The target is a putative uroporphyrin-III c-methyltransferase from Gammaproteobacteria, or possibly one domain of it: MIVCKRVYEDKDGYNEGYRVLVDKLWPRGVKKADFHYDEWNKAVAPSTELRKWFHETEDFAEFTQRYNKELEASPENWQSLLAIAKEKSLVLLYSGKDEQHNNAVVLKNFLEHRLSEIK

The starting design is an 85-residue minibinder: HINFTAETFQEMGQQLNEIFDILDDEHNAGQVNLEKSAQRKAFVQQQYAIYKAGYEEQGGQDFKDILEDMELALAVIEIYKRKQQ

The two are predicted to dock like this:
């Protein structure tokens, strides 16, 4: 099970998975002592060039395709996440306001596709 | 002399995230203006100079990461300024 949770709406006690922050920057207004996470994986986040490109174009469909290609090119950034997702729930934590159009949703779908390819 | 600790980088990242949120909100509302853009640009440029000097003295991936995001913030300020035309 892979789920995306916005850090500001994450409630302890009902999400017992491995919790990974997948943003490059630490969430606004969150103290480390107040925030439960197992890993901060900055390397899996979209490249700065892709983030700049998206601010220019605002084309999420093409952003999704380009981010998938970045993930495919750097499996070392997510192979451990895939291995964890085989054994327990994986919670992808993100801070952005758009809960439907963000990097965590793209990463979730990418990992789920990879899981479906494992027999 | 500024001491660059893990907390220093984390706090700067939070400030940059706040700047990105504000820039997006104003862009989406059609409320980008030149005075606010100049003020935010000046702030980020000042921080960039401080962290760039820290990187030249100490090195490290934390400096590379935060400087890269400061460059992105400067670019987004200009991108949204152009789009408001």
């Amino acid at each position: 099970m892979i789920v995306c949770k916005r850090v500001y709406e994450d409630k302890d006690g009902y999400n017992e998975g491995y919790r990974v922050l997948v943003d490059k920057l630490w969430p606004r207004g969150v103290k480390k002592a107040d925030f439960h996470y197992d890993e901060w994986n900055k390397a899996v986040a979209p490249s700065t060039e892709l983030r700049k490109w998206f601010h220019e174009t605002e084309d999420f469909a093409e952003f999704t395709q380009r981010y998938n290609k970045e993930l495919e090119a750097s499996p070392e950034n997510w192979q451990s996440l895939l291995a964890i997702a085989k054994e327990k729930s994986l919670v992808l934590l993100y801070s952005g306001k758009d809960e439907q159009h963000n990097n965590a949703v793209v990463l979730k779908n990418f990992l789920e596709h990879r899981l479906s390819e494992i027999k | 002399h500024i001491n660059f600790t893990a907390e220093t980088f984390q706090e700067m990242g939070q400030q940059l995230n706040e700047i990105f949120d504000i820039l997006d909100d104003e862009h989406n509302a059609g409320q980008v203006n030149l005075e606010k853009s100049a003020q935010r640009k000046a702030f980020v440029q000042q921080q960039y100079a401080i962290y760039k000097a820290g990187y030249e003295e100490q090195g490290g991936q934390d400096f590379k990461d935060i400087l890269e995001d400061m460059e992105l913030a400067l670019a987004v300020i200009e991108i949204y300024k152009r789009k408001q035309q």

The binder meets the site with its first and third helices. Helix 1 lies along a target loop that includes L25, W26 and R28. Helix 3 runs from the target's basic K24, K42, R51 and K52, past its H55, to its acidic E56 and E58. Below, residues belong to the binder unless marked as the target's.

Every structure and outcome here comes from computation, with no laboratory measurement behind it. Each mutant is made from the current lead, initially the starting design, and its swaps are kept only if it does better.

Q: Is the A75L mutant predicted to bind more tightly or more loosely than the current lead?

A: More loosely, by prediction. A75 on helix 3 rests against target K52, and leucine does the same. The larger side chain finds no new partner, though the contacts do not show why it fares worse.

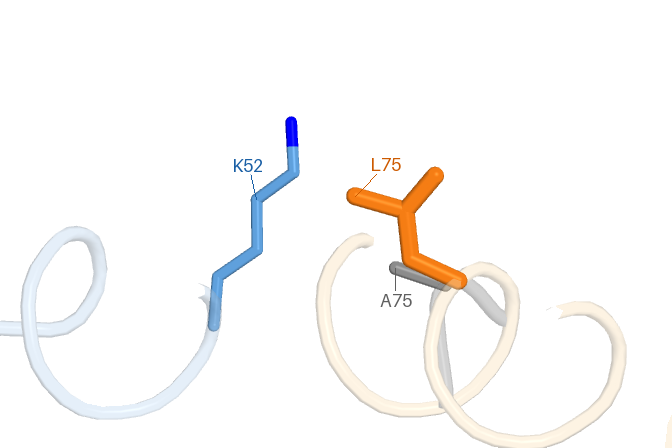
A75L beside target K52, with the old side chain gray, the new one orange and the target in blue. The close-ups each come from a single predicted structure, whose polar contacts are dashed; the text counts only contacts that most of the models share.

Q: Does K83H weaken or strengthen the modelled grip?

A: It weakens it in the model. K83 on helix 3 hydrogen-bonds to the backbone of target H55 and E56 and forms a salt bridge with target E58. Histidine keeps only the contacts with target E56, probably because it is shorter and mostly uncharged. Elsewhere, Q14 loses touch with target P27 and R28.

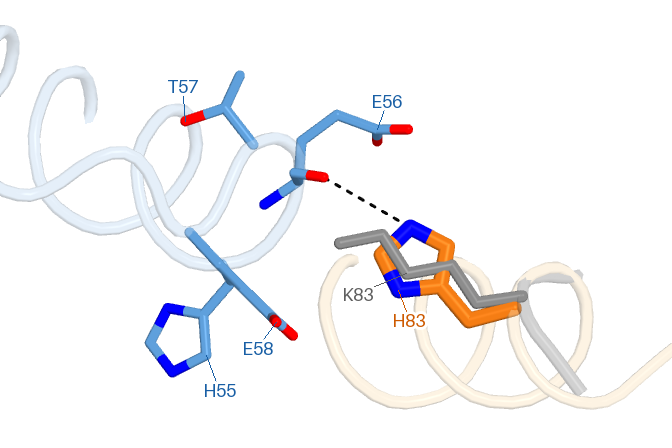
K83H with target H55, E56, T57 and E58.

Q: Are N17S and E68Y together expected to enhance or reduce affinity?

A: They are expected to reduce it greatly. On helix 1, serine preserves asparagine's contact with target L25 and its hydrogen bond to the target W26 backbone. On helix 3, tyrosine still touches target T48 but gives up glutamate's hydrogen bond to it and the salt bridge with target K24. That makes E68Y the likelier cause, though this pair alone cannot establish it.

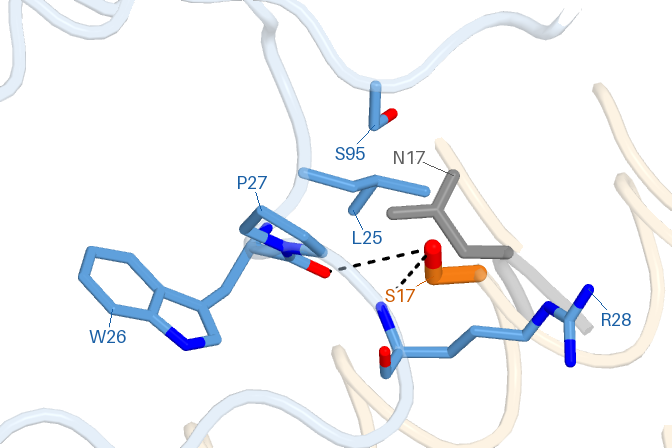
N17S with target L25, W26, P27 and R28.

Q: Can the D65K, Y80F mutant out-bind the current lead in the prediction?

A: No, it is predicted to fall far short. On helix 3, D65 pairs with target K42 and touches target K24, while Y80 leans on target H55. The mutant cannot be placed reliably, so its contacts are unknown. A lysine facing target lysines could be repelled, but losing the tyrosine hydroxyl may also matter.

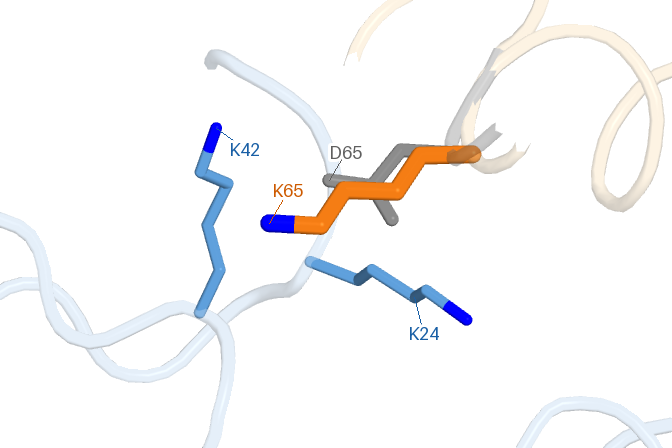
D65K near target K24 and K42.

Q: How does the computed binding of L72I compare with the current lead's?

A: It is computed to be much weaker. L72 on helix 3 nestles among target T48, R51 and K52, and isoleucine keeps the same neighbours, so the contacts leave the drop unexplained. Branching closer to the backbone may suit this space, or the helix, less well.

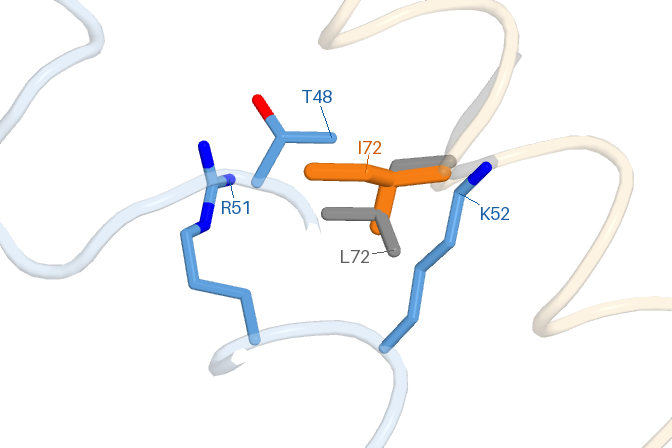
L72I among target T48, R51 and K52.

Q: With D24N and L72Q, is binding predicted to be tighter or looser?

A: Far looser, the prediction says. D24 on helix 1 only grazes target H55, whereas L72 sits against the target helix carrying R51. No trustworthy arrangement emerges for the mutant. A polar amide replacing leucine's hydrocarbon is the more plausible problem, although the swaps are not separated.

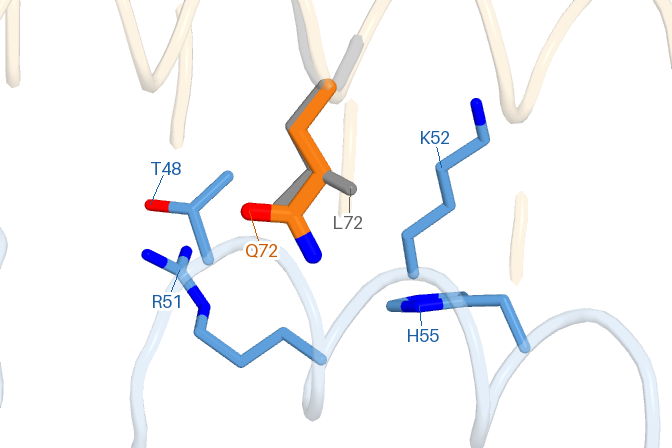
L72Q, laid onto the earlier design's pose, with target T48, R51, K52 and H55.

Q: Would D69K with Y80K weaken or strengthen the predicted grip?

A: The predicted grip weakens sharply. D69 on helix 3 forms a salt bridge with target R51 and touches target K24 and L25, and Y80 lies against target H55. The mutant's placement is uncertain. Either a positive charge in that basic patch or the loss of the aromatic ring could be responsible.

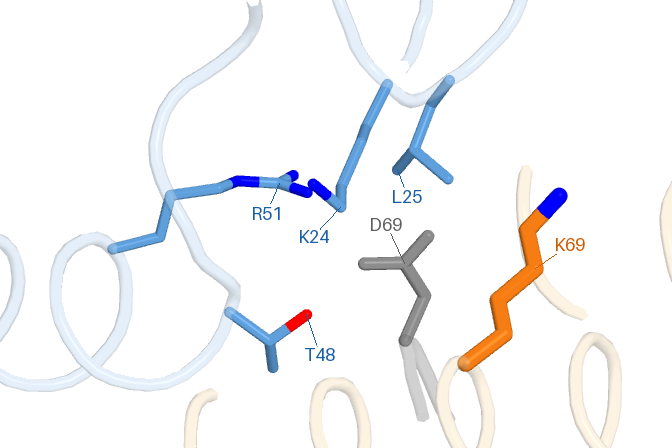
D69K with target K24, L25, T48 and R51.

Q: Is V76Q expected to raise or lower affinity?

A: It is expected to lower it a great deal. V76 on helix 3 presses against target H55, and with glutamine there the model settles on no dependable complex. This single swap suggests that the spot needs a compact, nonpolar side chain.

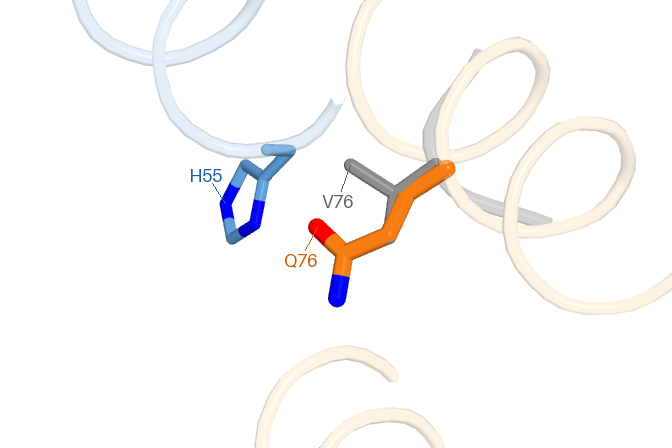
V76Q beside target H55.

Q: Can D25E out-bind the current lead in the model?

A: No, the model gives a tie. Either acid at this helix 1 position forms a salt bridge with target K97, so the extra length seems tolerated. D62 loses its bridge to target K42 and D65 its contact with target K24, at no evident net cost. D25 stays.

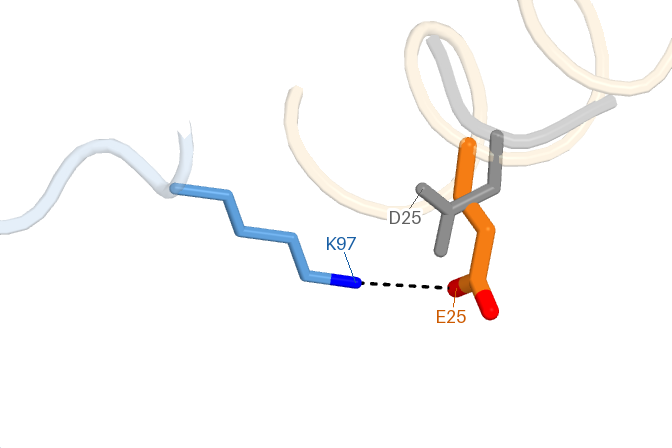
D25E beside target K97.

Q: How is N17S alone predicted to bind, compared with the current lead?

A: It is predicted to bind more tightly, and becomes the current lead. Serine keeps the hydrogen bond to the target W26 backbone but no longer touches target L25. D25 gains packing against target K97, while D62 loses its bridge to target K42. These shifts do not clearly explain the gain, though a smaller side chain may fit the loop more easily. The result also points to E68Y as the trouble in the earlier pair.

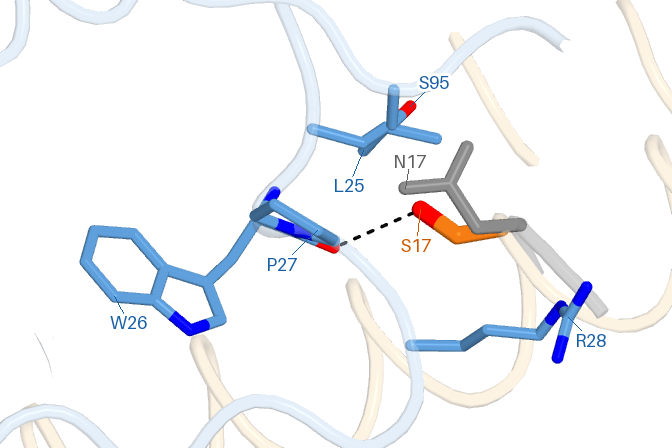
N17S alongside target L25, W26, P27 and R28.

Q: Should we expect Q14M to bind more tightly or more loosely than the current lead?

A: Neither; it is expected to bind about as well. Q14 on helix 1 touches target W26 and hydrogen-bonds to the backbone of target P27 and V30. Methionine retains only the tryptophan contact, where its greasier surface may offset the lost bonds. Q14 stays.

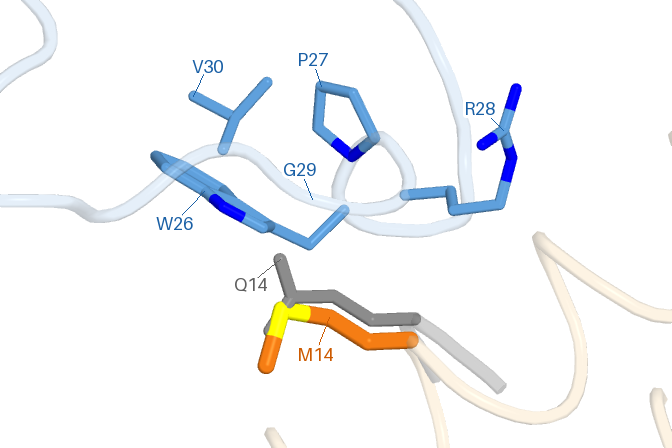
Q14M with target residues W26 through V30.

Q: Do H27N and I79R weaken or strengthen the computed grip?

A: They weaken the computed grip severely. H27 on helix 1 hydrogen-bonds to target E58, and I79 on helix 3 lies across target H55 and E56. The mutant's position is too uncertain to read contacts from. Arginine might spoil the packing despite the nearby acids, or asparagine might miss the hydrogen bond.

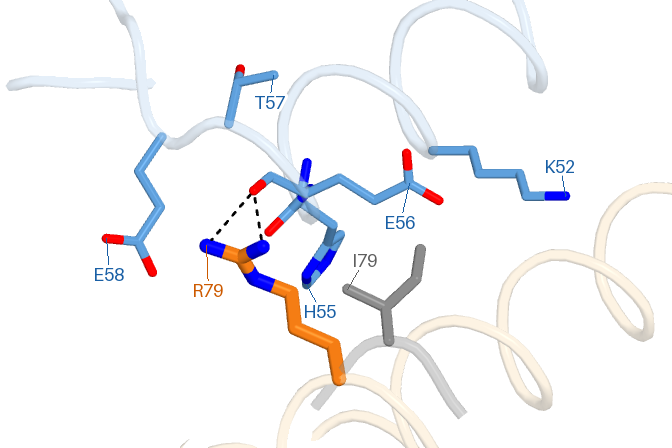
I79R with target K52, H55, E56 and E58.

Q: Is Q10E expected to enhance or reduce affinity?

A: It is expected to do neither. In the current lead, Q10 on helix 1 touches target W26 and K32 and hydrogen-bonds to that lysine. Glutamate makes a salt bridge there but leaves the tryptophan, and Q14 loses its bond to target P27. Gain and loss may cancel, and the swap is not kept.

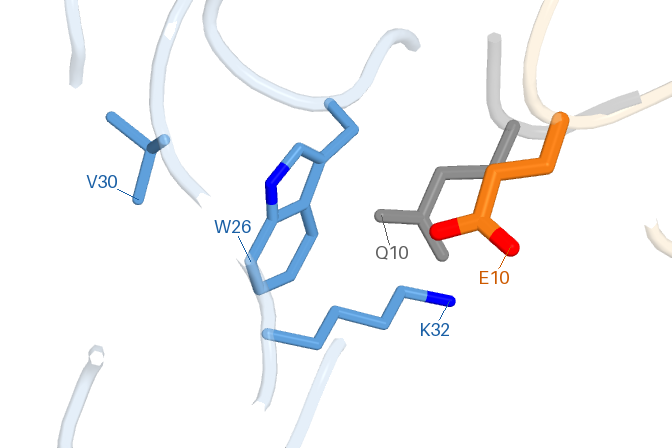
Q10E with target W26, V30 and K32.

Q: Is the Q10M, D69N mutant predicted to out-bind the current lead?

A: Yes, it is predicted to, and both swaps join N17S in the current lead. Methionine lies against target W26 and K32 without glutamine's hydrogen bond. Asparagine trades aspartate's salt bridges with target K24 and R51 for a hydrogen bond to that arginine, still touching target L25. E68 also loses its bridge to target K24. Methionine may suit the aromatic ring, and a neutral amide may be easier to bury than an acid, but neither swap can be credited alone.

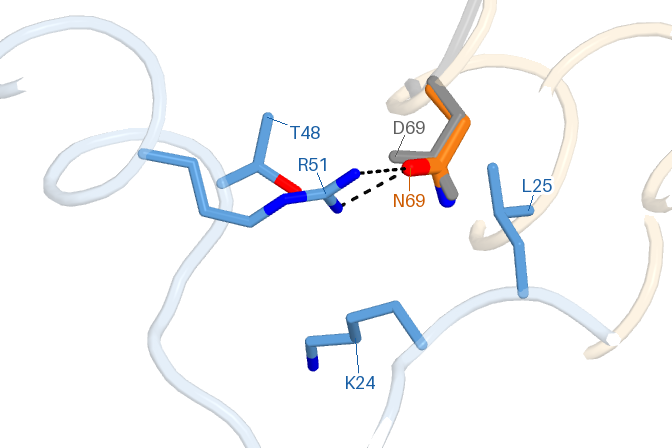
D69N with target K24, L25, T48 and R51.

Q: How does modelled binding with N69E and K83E compare with the current lead's?

A: It is modelled as far weaker. E69 restores a salt bridge with target R51. E83, however, loses lysine's backbone hydrogen bonds and puts a negative charge near target E58, while R82 loses its bridge to target E56. Repulsion at this acidic end is a likely cause, though N69E may contribute.

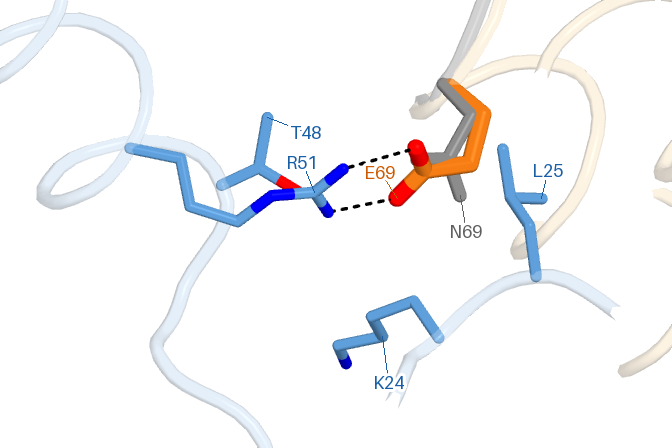
N69E with target K24, L25, T48 and R51.

Q: Does R82V make predicted binding tighter or looser?

A: Neither; predicted binding is about the same. R82 on helix 3 forms a salt bridge with target E56, whereas valine makes no lasting contact with the target. That bridge therefore appears dispensable, but with no gain, R82 stays.

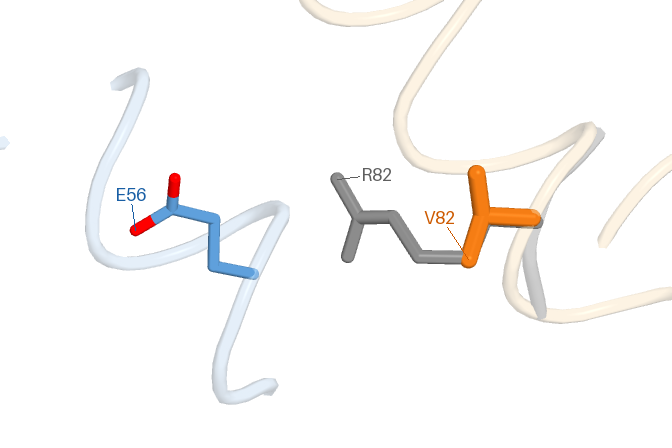
R82V beside target E56.

Q: Is K83Y expected to weaken or strengthen the grip?

A: It is expected to weaken it. Tyrosine keeps the hydrogen bond to the target E56 backbone but loses the packing there, the bond to target H55 and the bridge to target E58. As with histidine and glutamate, the result suggests that lysine's flexible reach and positive charge matter here.

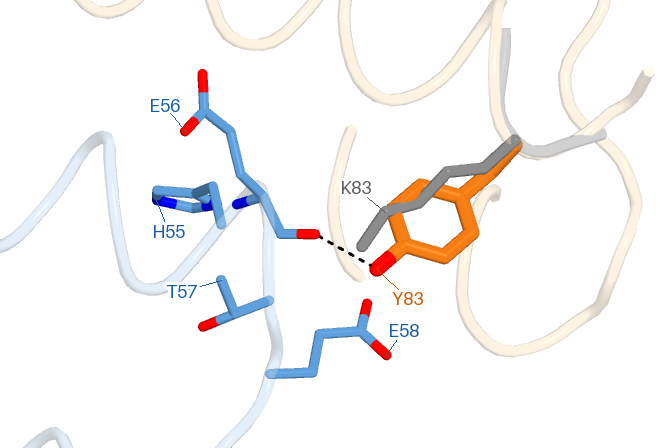
K83Y with target H55, E56, T57 and E58.

Q: Is G13D predicted to raise or lower affinity?

A: It is predicted to do neither. G13 on helix 1 hardly reaches target L25 and W26. Aspartate rests against them and hydrogen-bonds to the tryptophan's backbone, while L72 loses contact with target T48. The cost of shielding a charge from water may offset the new contacts, and G13 stays.

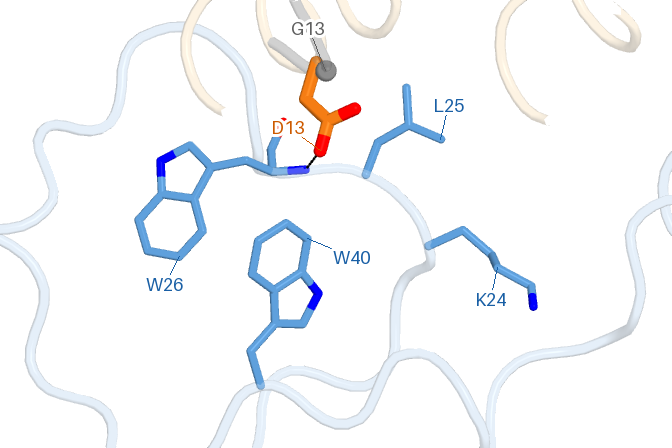
G13D with target K24, L25, W26 and W40.

The best design overall carries Q10M, N17S and D69N. It is predicted to bind far better than the start, with a confidently modelled interface.

Its sequence is: HINFTAETFMEMGQQLSEIFDILDDEHNAGQVNLEKSAQRKAFVQQQYAIYKAGYEEQGGQDFKDILENMELALAVIEIYKRKQQ

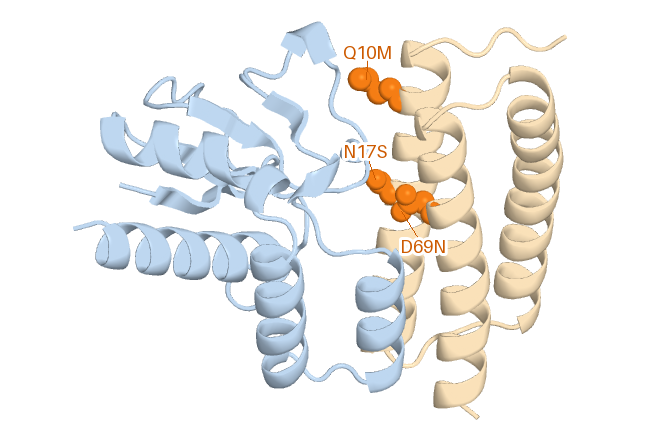
The whole final complex, with the target pale blue, the binder pale orange and side chains that differ from the start as orange spheres.

On helix 1, the predictions favor a small serine at 17, bonded to the target W26 backbone. They also favor methionine at 10, against target W26 and K32, in combination with asparagine at 69 on helix 3, bonded to target R51. Positions 13, 14 and 25 tolerate the swaps tried. F20 on target L25, and E18 and D21 on target R28, belong to the interface but remain untested.

On helix 3, the predictions favor leucine at 72 against target T48, R51 and K52, small alanine at 75, nonpolar valine at 76 against target H55, and lysine at 83 reaching target E58 and the nearby backbone. Glutamate seems preferable to tyrosine at 68, while arginine at 82 appears optional. They disfavor isoleucine at 72, leucine at 75, glutamine at 76 and aromatic rings at 83. Less certainly, since the evidence comes from paired swaps, they also disfavor matching the target's local charge, as lysine does at 65 or 69 and glutamate does at 83.